Engineer: How does a small helical binder cover a patch of aromatic and aliphatic side chains while accommodating the charges around it? The target is an XRE family transcriptional regulator from Roseobacteraceae.

Target sequence: MSRSEVPECDLIFLHPIRSSEFRAWFAPAFAAWLRERFATPEQVAAAFGVRNSTAWAWWNGENRASGDAVARAFLAFPDAVAWFMDQWEGR

Starting binder: MSEKNEELADNLIYLHMRVLYKLKKNGKLSEKEKRIIAEKAIDLVAKVEDNPEATIEEREEVISLLVLILKAI

Predicted complex (target, then binder):
Amino acid sequence: MSRSEVPECDLIFLHPIRSSEFRAWFAPAFAAWLRERFATPEQVAAAFGVRNSTAWAWWNGENRASGDAVARAFLAFPDAVAWFMDQWEGR
Amino acid sequence: MSEKNEELADNLIYLHMRVLYKLKKNGKLSEKEKRIIAEKAIDLVAKVEDNPEATIEEREEVISLLVLILKAI
Repeated sequence: MSRSEVPECDLIFLHPIRSSEFRAWFAPAFAAWLRERFATPEQVAAAFGVRNSTAWAWWNGENRASGDAVARAFLAFPDAVAWFMDQWEGR
Repeated sequence: MSEKNEELADNLIYLHMRVLYKLKKNGKLSEKEKRIIAEKAIDLVAKVEDNPEATIEEREEVISLLVLILKAI
């Protein structure tokens, strides 16, 4: 009934994603993002306040960063969200 | 077991990322959009909270993500 040339609500991203698809992409993507901004996993550990072993796992794309670490990256690095969205759309 | 809770947390991370991206591109969200996003985030967290096997760490992760999403909108 009601149609708009420019939708007021464009929330196509609310469609659930499969965890296997997201995790397969996100862990390597987060590692790549870290490698572009830090020289070593030890610098990552210092910046995020985590153990070196945790930072190494992120750096190697082995583990998804915890939700609070991901949020810190998104909030502390203004370009991060756009970077991840560009990577997601280009996958 | 924790696989289900990891999936719920992954969806919250994705939702947070998409909300921030939309805000960066559009500067704001409509009140309808805010309500829909909040309802989705709350539904995801409720599934973890309703799981008696969810660990404290899992519960804290999803609550933290919910708070961040709600503060962003």

Analyst: The binder lays its first helix across that patch, with support from the other two. Every structure and outcome here comes from prediction, not laboratory measurement.

Engineer: Does the binder replacement E61D weaken its hold?

Analyst: No, the predicted hold is about the same. In the third helix, the shorter acid gives up a salt bridge to target R64 but hydrogen-bonds to the backbone of D68 as well as G67, perhaps an even trade. The starting design remains the current lead.

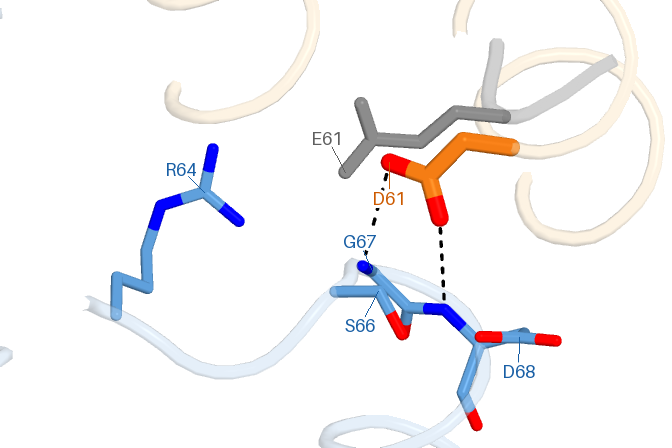
E61D beside target R64, G67 and D68, with the old side chain gray, the new orange and target residues blue. Each close-up shows one of several predicted models, with close polar atoms joined by dashes; the description keeps to bonds found in a majority of the models.

Engineer: Gain, loss or no change from K24F?

Analyst: A predicted loss. K24, late in the first helix, rests against target A82. The variant has no reliable pose, so the cause is unclear.

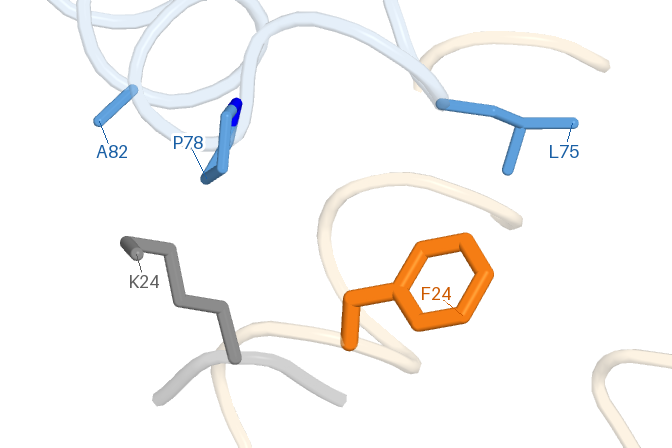
K24F, overlaid on the earlier design's pose, near target L75, P78 and A82.

Engineer: Report the expected outcome of I13V with Y21V.

Analyst: Likely impaired. I13 meets target F22, R64 and G67, while Y21 covers V81, A82 and M85. Smaller side chains may leave gaps, but the pose is uncertain and neither replacement can be blamed alone.

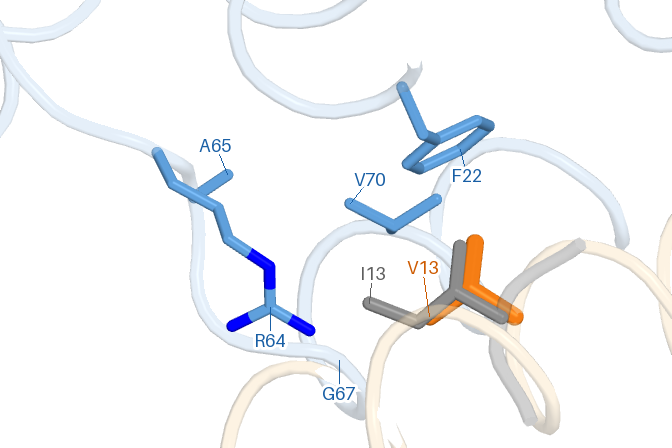
I13V near target F22, R64 and G67.

Engineer: What effect should E7V have on binding?

Analyst: Essentially none is expected. Either side chain lies against target S19, suggesting that this first-helix contact needs no charge.

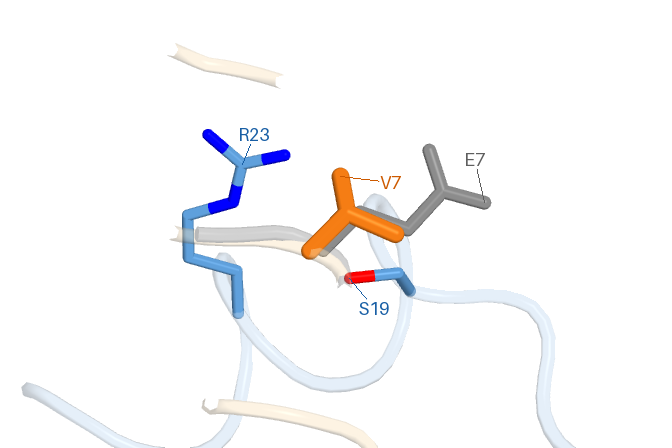
E7V near target S19 and R23.

Engineer: How does R18Y affect the bound state?

Analyst: It is predicted to be destabilised. R18 lies along target F13 and M85. A rigid ring may fit worse than a flexible chain, though the variant's pose is too uncertain to tell.

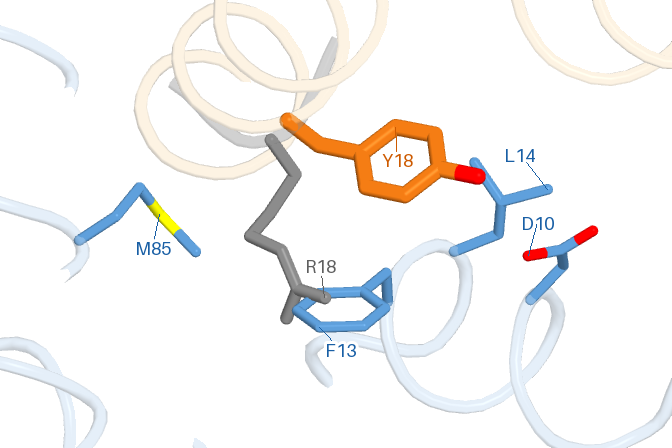
R18Y near target F13, L14 and M85.

Engineer: Do A9S, K24Q, K40R and L65V together make a better binder?

Analyst: Yes, by prediction, and this becomes the current lead. Q24 hydrogen-bonds to the backbone of target P78, where lysine leaned on A82. R40 loosens its contact with target L14, S9 still only grazes R64, and V65 stays against G67. Binder K22 also gains a salt bridge to target D10. The trial cannot apportion the credit.

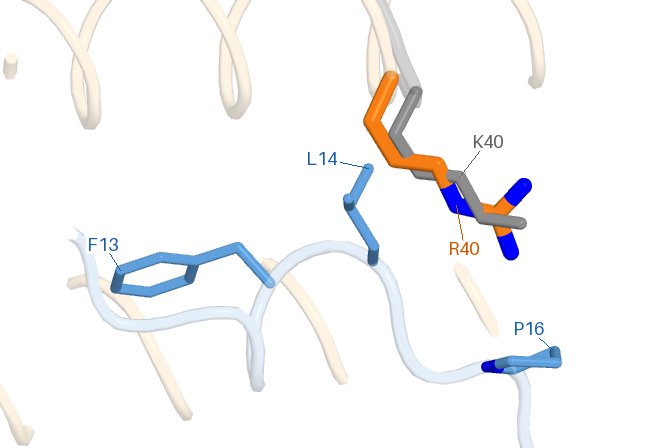
K40R near target F13, L14 and P16.

Engineer: Do N11S, I13L, L29K and I37L loosen the hold?

Analyst: Yes, the modelled hold is reduced, and the pose shifts. L13 reaches target F22, F26, R64 and V70, but S11 loses the hydrogen bond to the I17 backbone. Binder positions 29, in a loop, and 37, in the second helix, both leave target F13. Uncovering that ring may contribute, though no replacement is isolated.

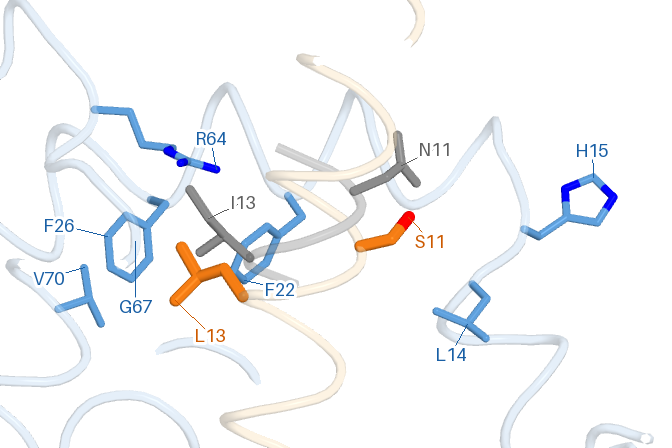
I13L and N11S near target H15, F22, F26, R64 and V70.

Engineer: Gain, loss or no change from E61D on the current lead?

Analyst: A predicted gain, and it is carried forward. Again the salt bridge to target R64 gives way to a D68 backbone hydrogen bond. This time binder S64 also hydrogen-bonds to target D68, and binder L20 reaches L75. The shorter acid may let this version settle closer, so a replacement's value can depend on its surroundings.

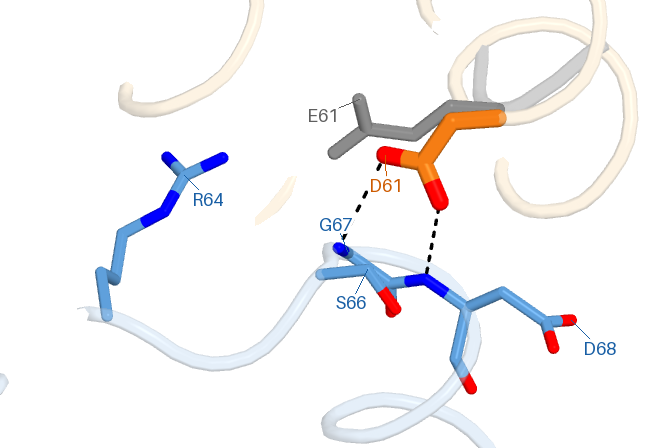
E61D near target R64, S66, G67 and D68.

Engineer: What is the outlook for R18E?

Analyst: Binding is likely to be severely impaired. In the current lead, R18 lies against target I12, F13 and M85 and forms a salt bridge with E89. Glutamate keeps only F13, and binder V19, L29 and E33 lose that ring. Since tyrosine also fares poorly, the site probably wants both a long chain and a positive tip.

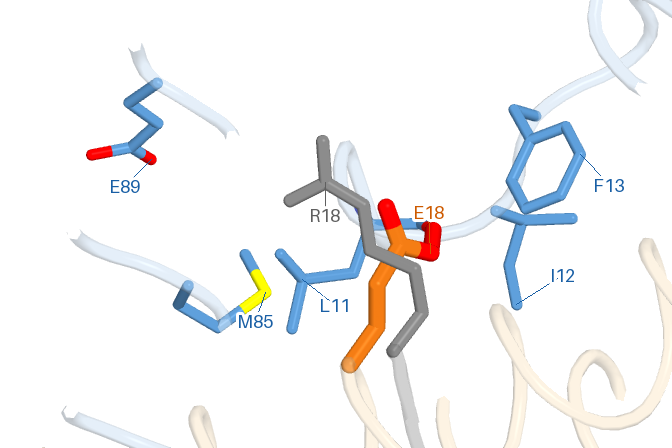
R18E near target I12, F13, M85 and E89.

Engineer: What is the expected effect of D61K?

Analyst: It is expected to diminish binding. Lysine touches target S66 and D68 but loses the G67 and D68 backbone hydrogen bonds, and binder S64 lets go of D68. A carboxylate can accept hydrogen bonds from backbone amides and lysine cannot, which plausibly explains the loss.

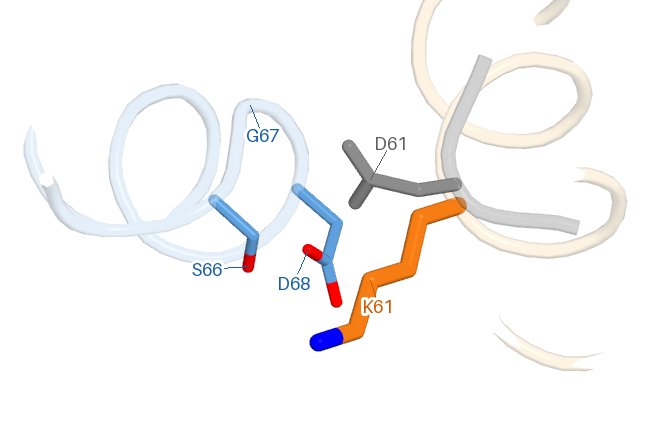
D61K near target S66, G67 and D68.

Engineer: What does N11M do to the bound state?

Analyst: Its computed stability is about the same. Methionine only brushes target I17 and drops asparagine's backbone hydrogen bond. Salt bridges to target R23 and E89 also go, while new contacts with V70 and F74 may compensate.

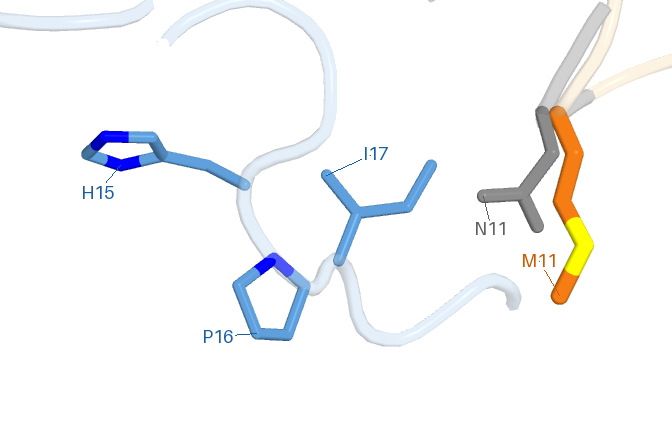
N11M near target H15, P16 and I17.

Engineer: Is the L20F version better than the current lead?

Analyst: No, it is predicted to be poorer. Both side chains meet target F74, L75 and V81, so the contacts explain little, although binder L29 loses target F13. The ring may be too bulky for a space that leucine already fills.

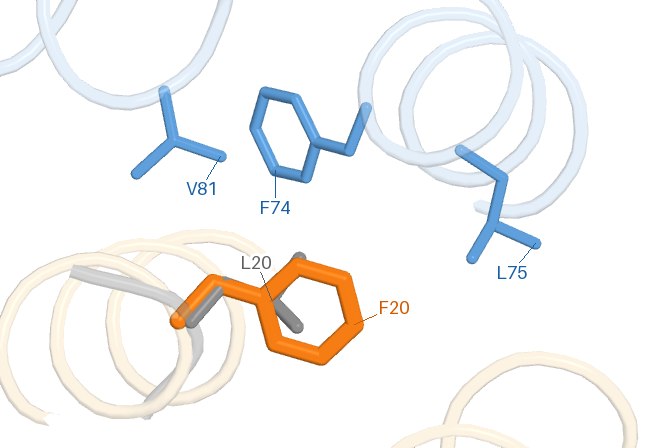
L20F against target F74, L75 and V81.

Engineer: Do I63V and L68H reduce the hold?

Analyst: No, the predicted hold becomes much firmer, making this the current lead. Both sit in the third helix. Position 63 has no lasting target contact before or after, and position 68 moves from target L75 to A71. Binder Y14 gains a hydrogen bond to target W88, and binder M17 reaches F22 and W25. The first helix may sit better among these aromatics, but neither replacement is tested alone.

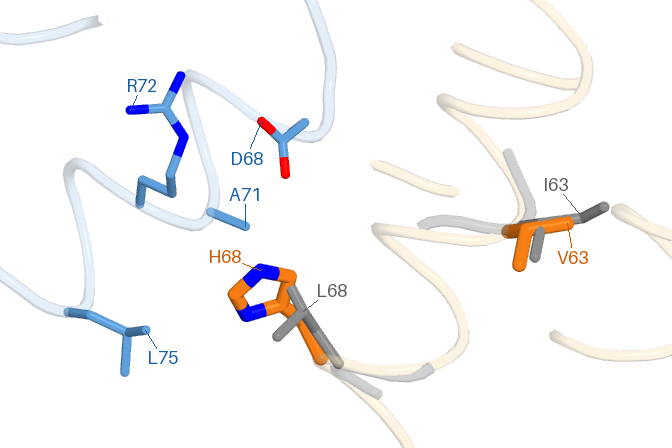
L68H and I63V, with target D68, A71, R72 and L75.

Engineer: Gain, loss or no change from K32R?

Analyst: No appreciable change is predicted, so lysine stays. Either cation forms a salt bridge from the second helix to target D10. Arginine adds contact with target P7, while binder E6 loses its salt bridge to R23.

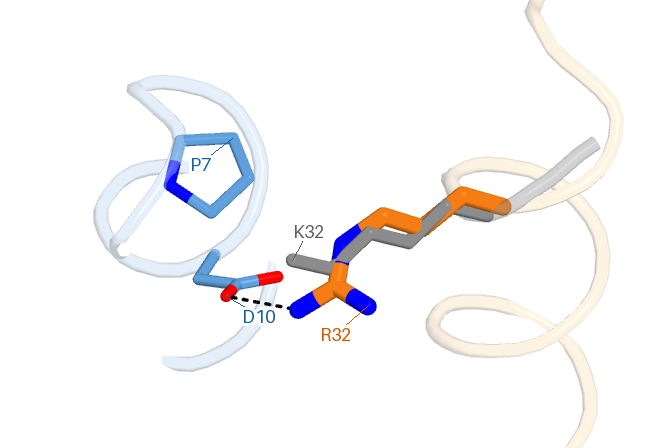
K32R near target P7 and D10.

Engineer: How should S9A compare with the current lead?

Analyst: Likely comparable. S9 now hydrogen-bonds to target R64, which alanine hardly reaches, so that bond seems to add little. Serine stays.

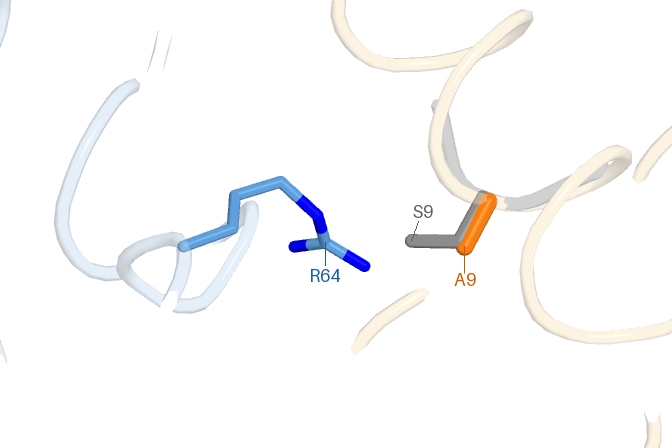
S9A near target R64.

Engineer: What do you expect from N11K?

Analyst: Little predicted effect on binding. Like methionine, lysine skims target I17 without the backbone hydrogen bond, again suggesting that the bond is dispensable. Elsewhere, contacts are traded both ways.

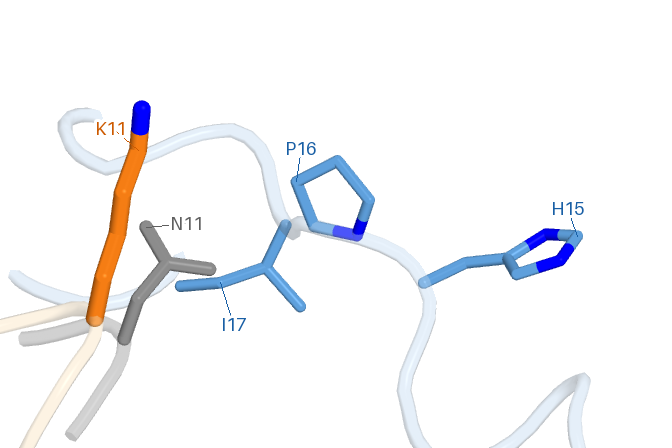
N11K near target H15, P16 and I17.

Engineer: How would you characterise the bound state with N11Q, V19T, R40K and H68Y?

Analyst: About as stable, in the prediction. Q11 keeps the hydrogen bond to target I17 and adds P16, K40 settles on L14, and Y68 reaches L75 as well as A71. However, T19 pulls back from target F13, and binder Y14 loses its hydrogen bond to W88. These changes may cancel, and none is kept.

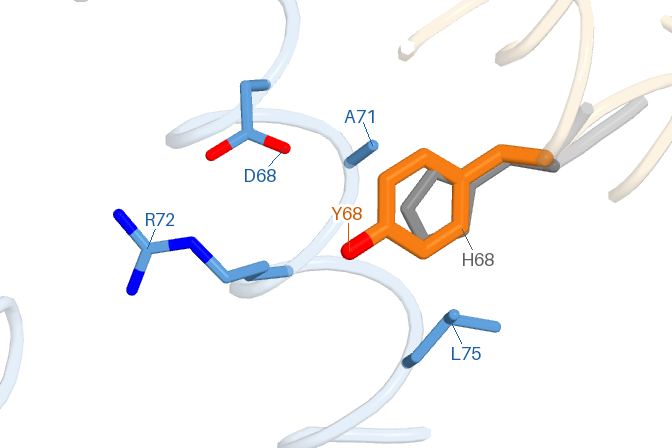
H68Y near target D68, A71, R72 and L75.

Engineer: Which design comes out best overall?

Analyst: The one carrying A9S, K24Q, K40R, E61D, I63V, L65V and L68H. Its modelled interface is confident, and it is predicted to bind far better than the start.

Its sequence: MSEKNEELSDNLIYLHMRVLYKLQKNGKLSEKEKRIIAERAIDLVAKVEDNPEATIEEREDVVSVLVHILKAI

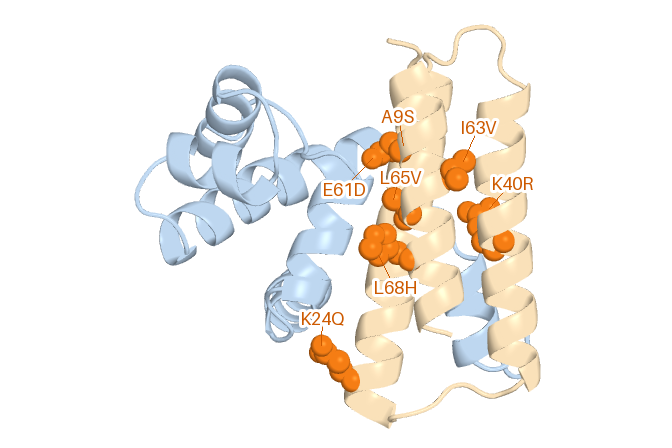
The final complex, target pale blue and binder pale orange, with side chains that differ from the start as orange spheres.

Engineer: What does this target want from a binder?

Analyst: The predictions favor a hydrophobic first-helix face, with binder I13, Y14, M17, L20 and Y21 covering target F22, W25, F74, V81, M85 and W88. Binder L15, V19, L29 and I37 surround target F13, although not all these positions are probed individually.

Around that core, they favor arginine at binder position 18, reaching target E89, and a short acid at 61 for the G67 and D68 backbone. Binder E6 and D10 pair with target R23, and binder K32 with target D10. The best design also has glutamine at 24, valine at 63 and histidine at 68, each introduced alongside other replacements.

Binder positions 7, 9, 11 and 32 tolerate the single replacements tried. The predictions argue against reversing the charge at 18 or 61, placing the tested aromatic rings at 18, 20 or 24, and shrinking 13 and 21 together.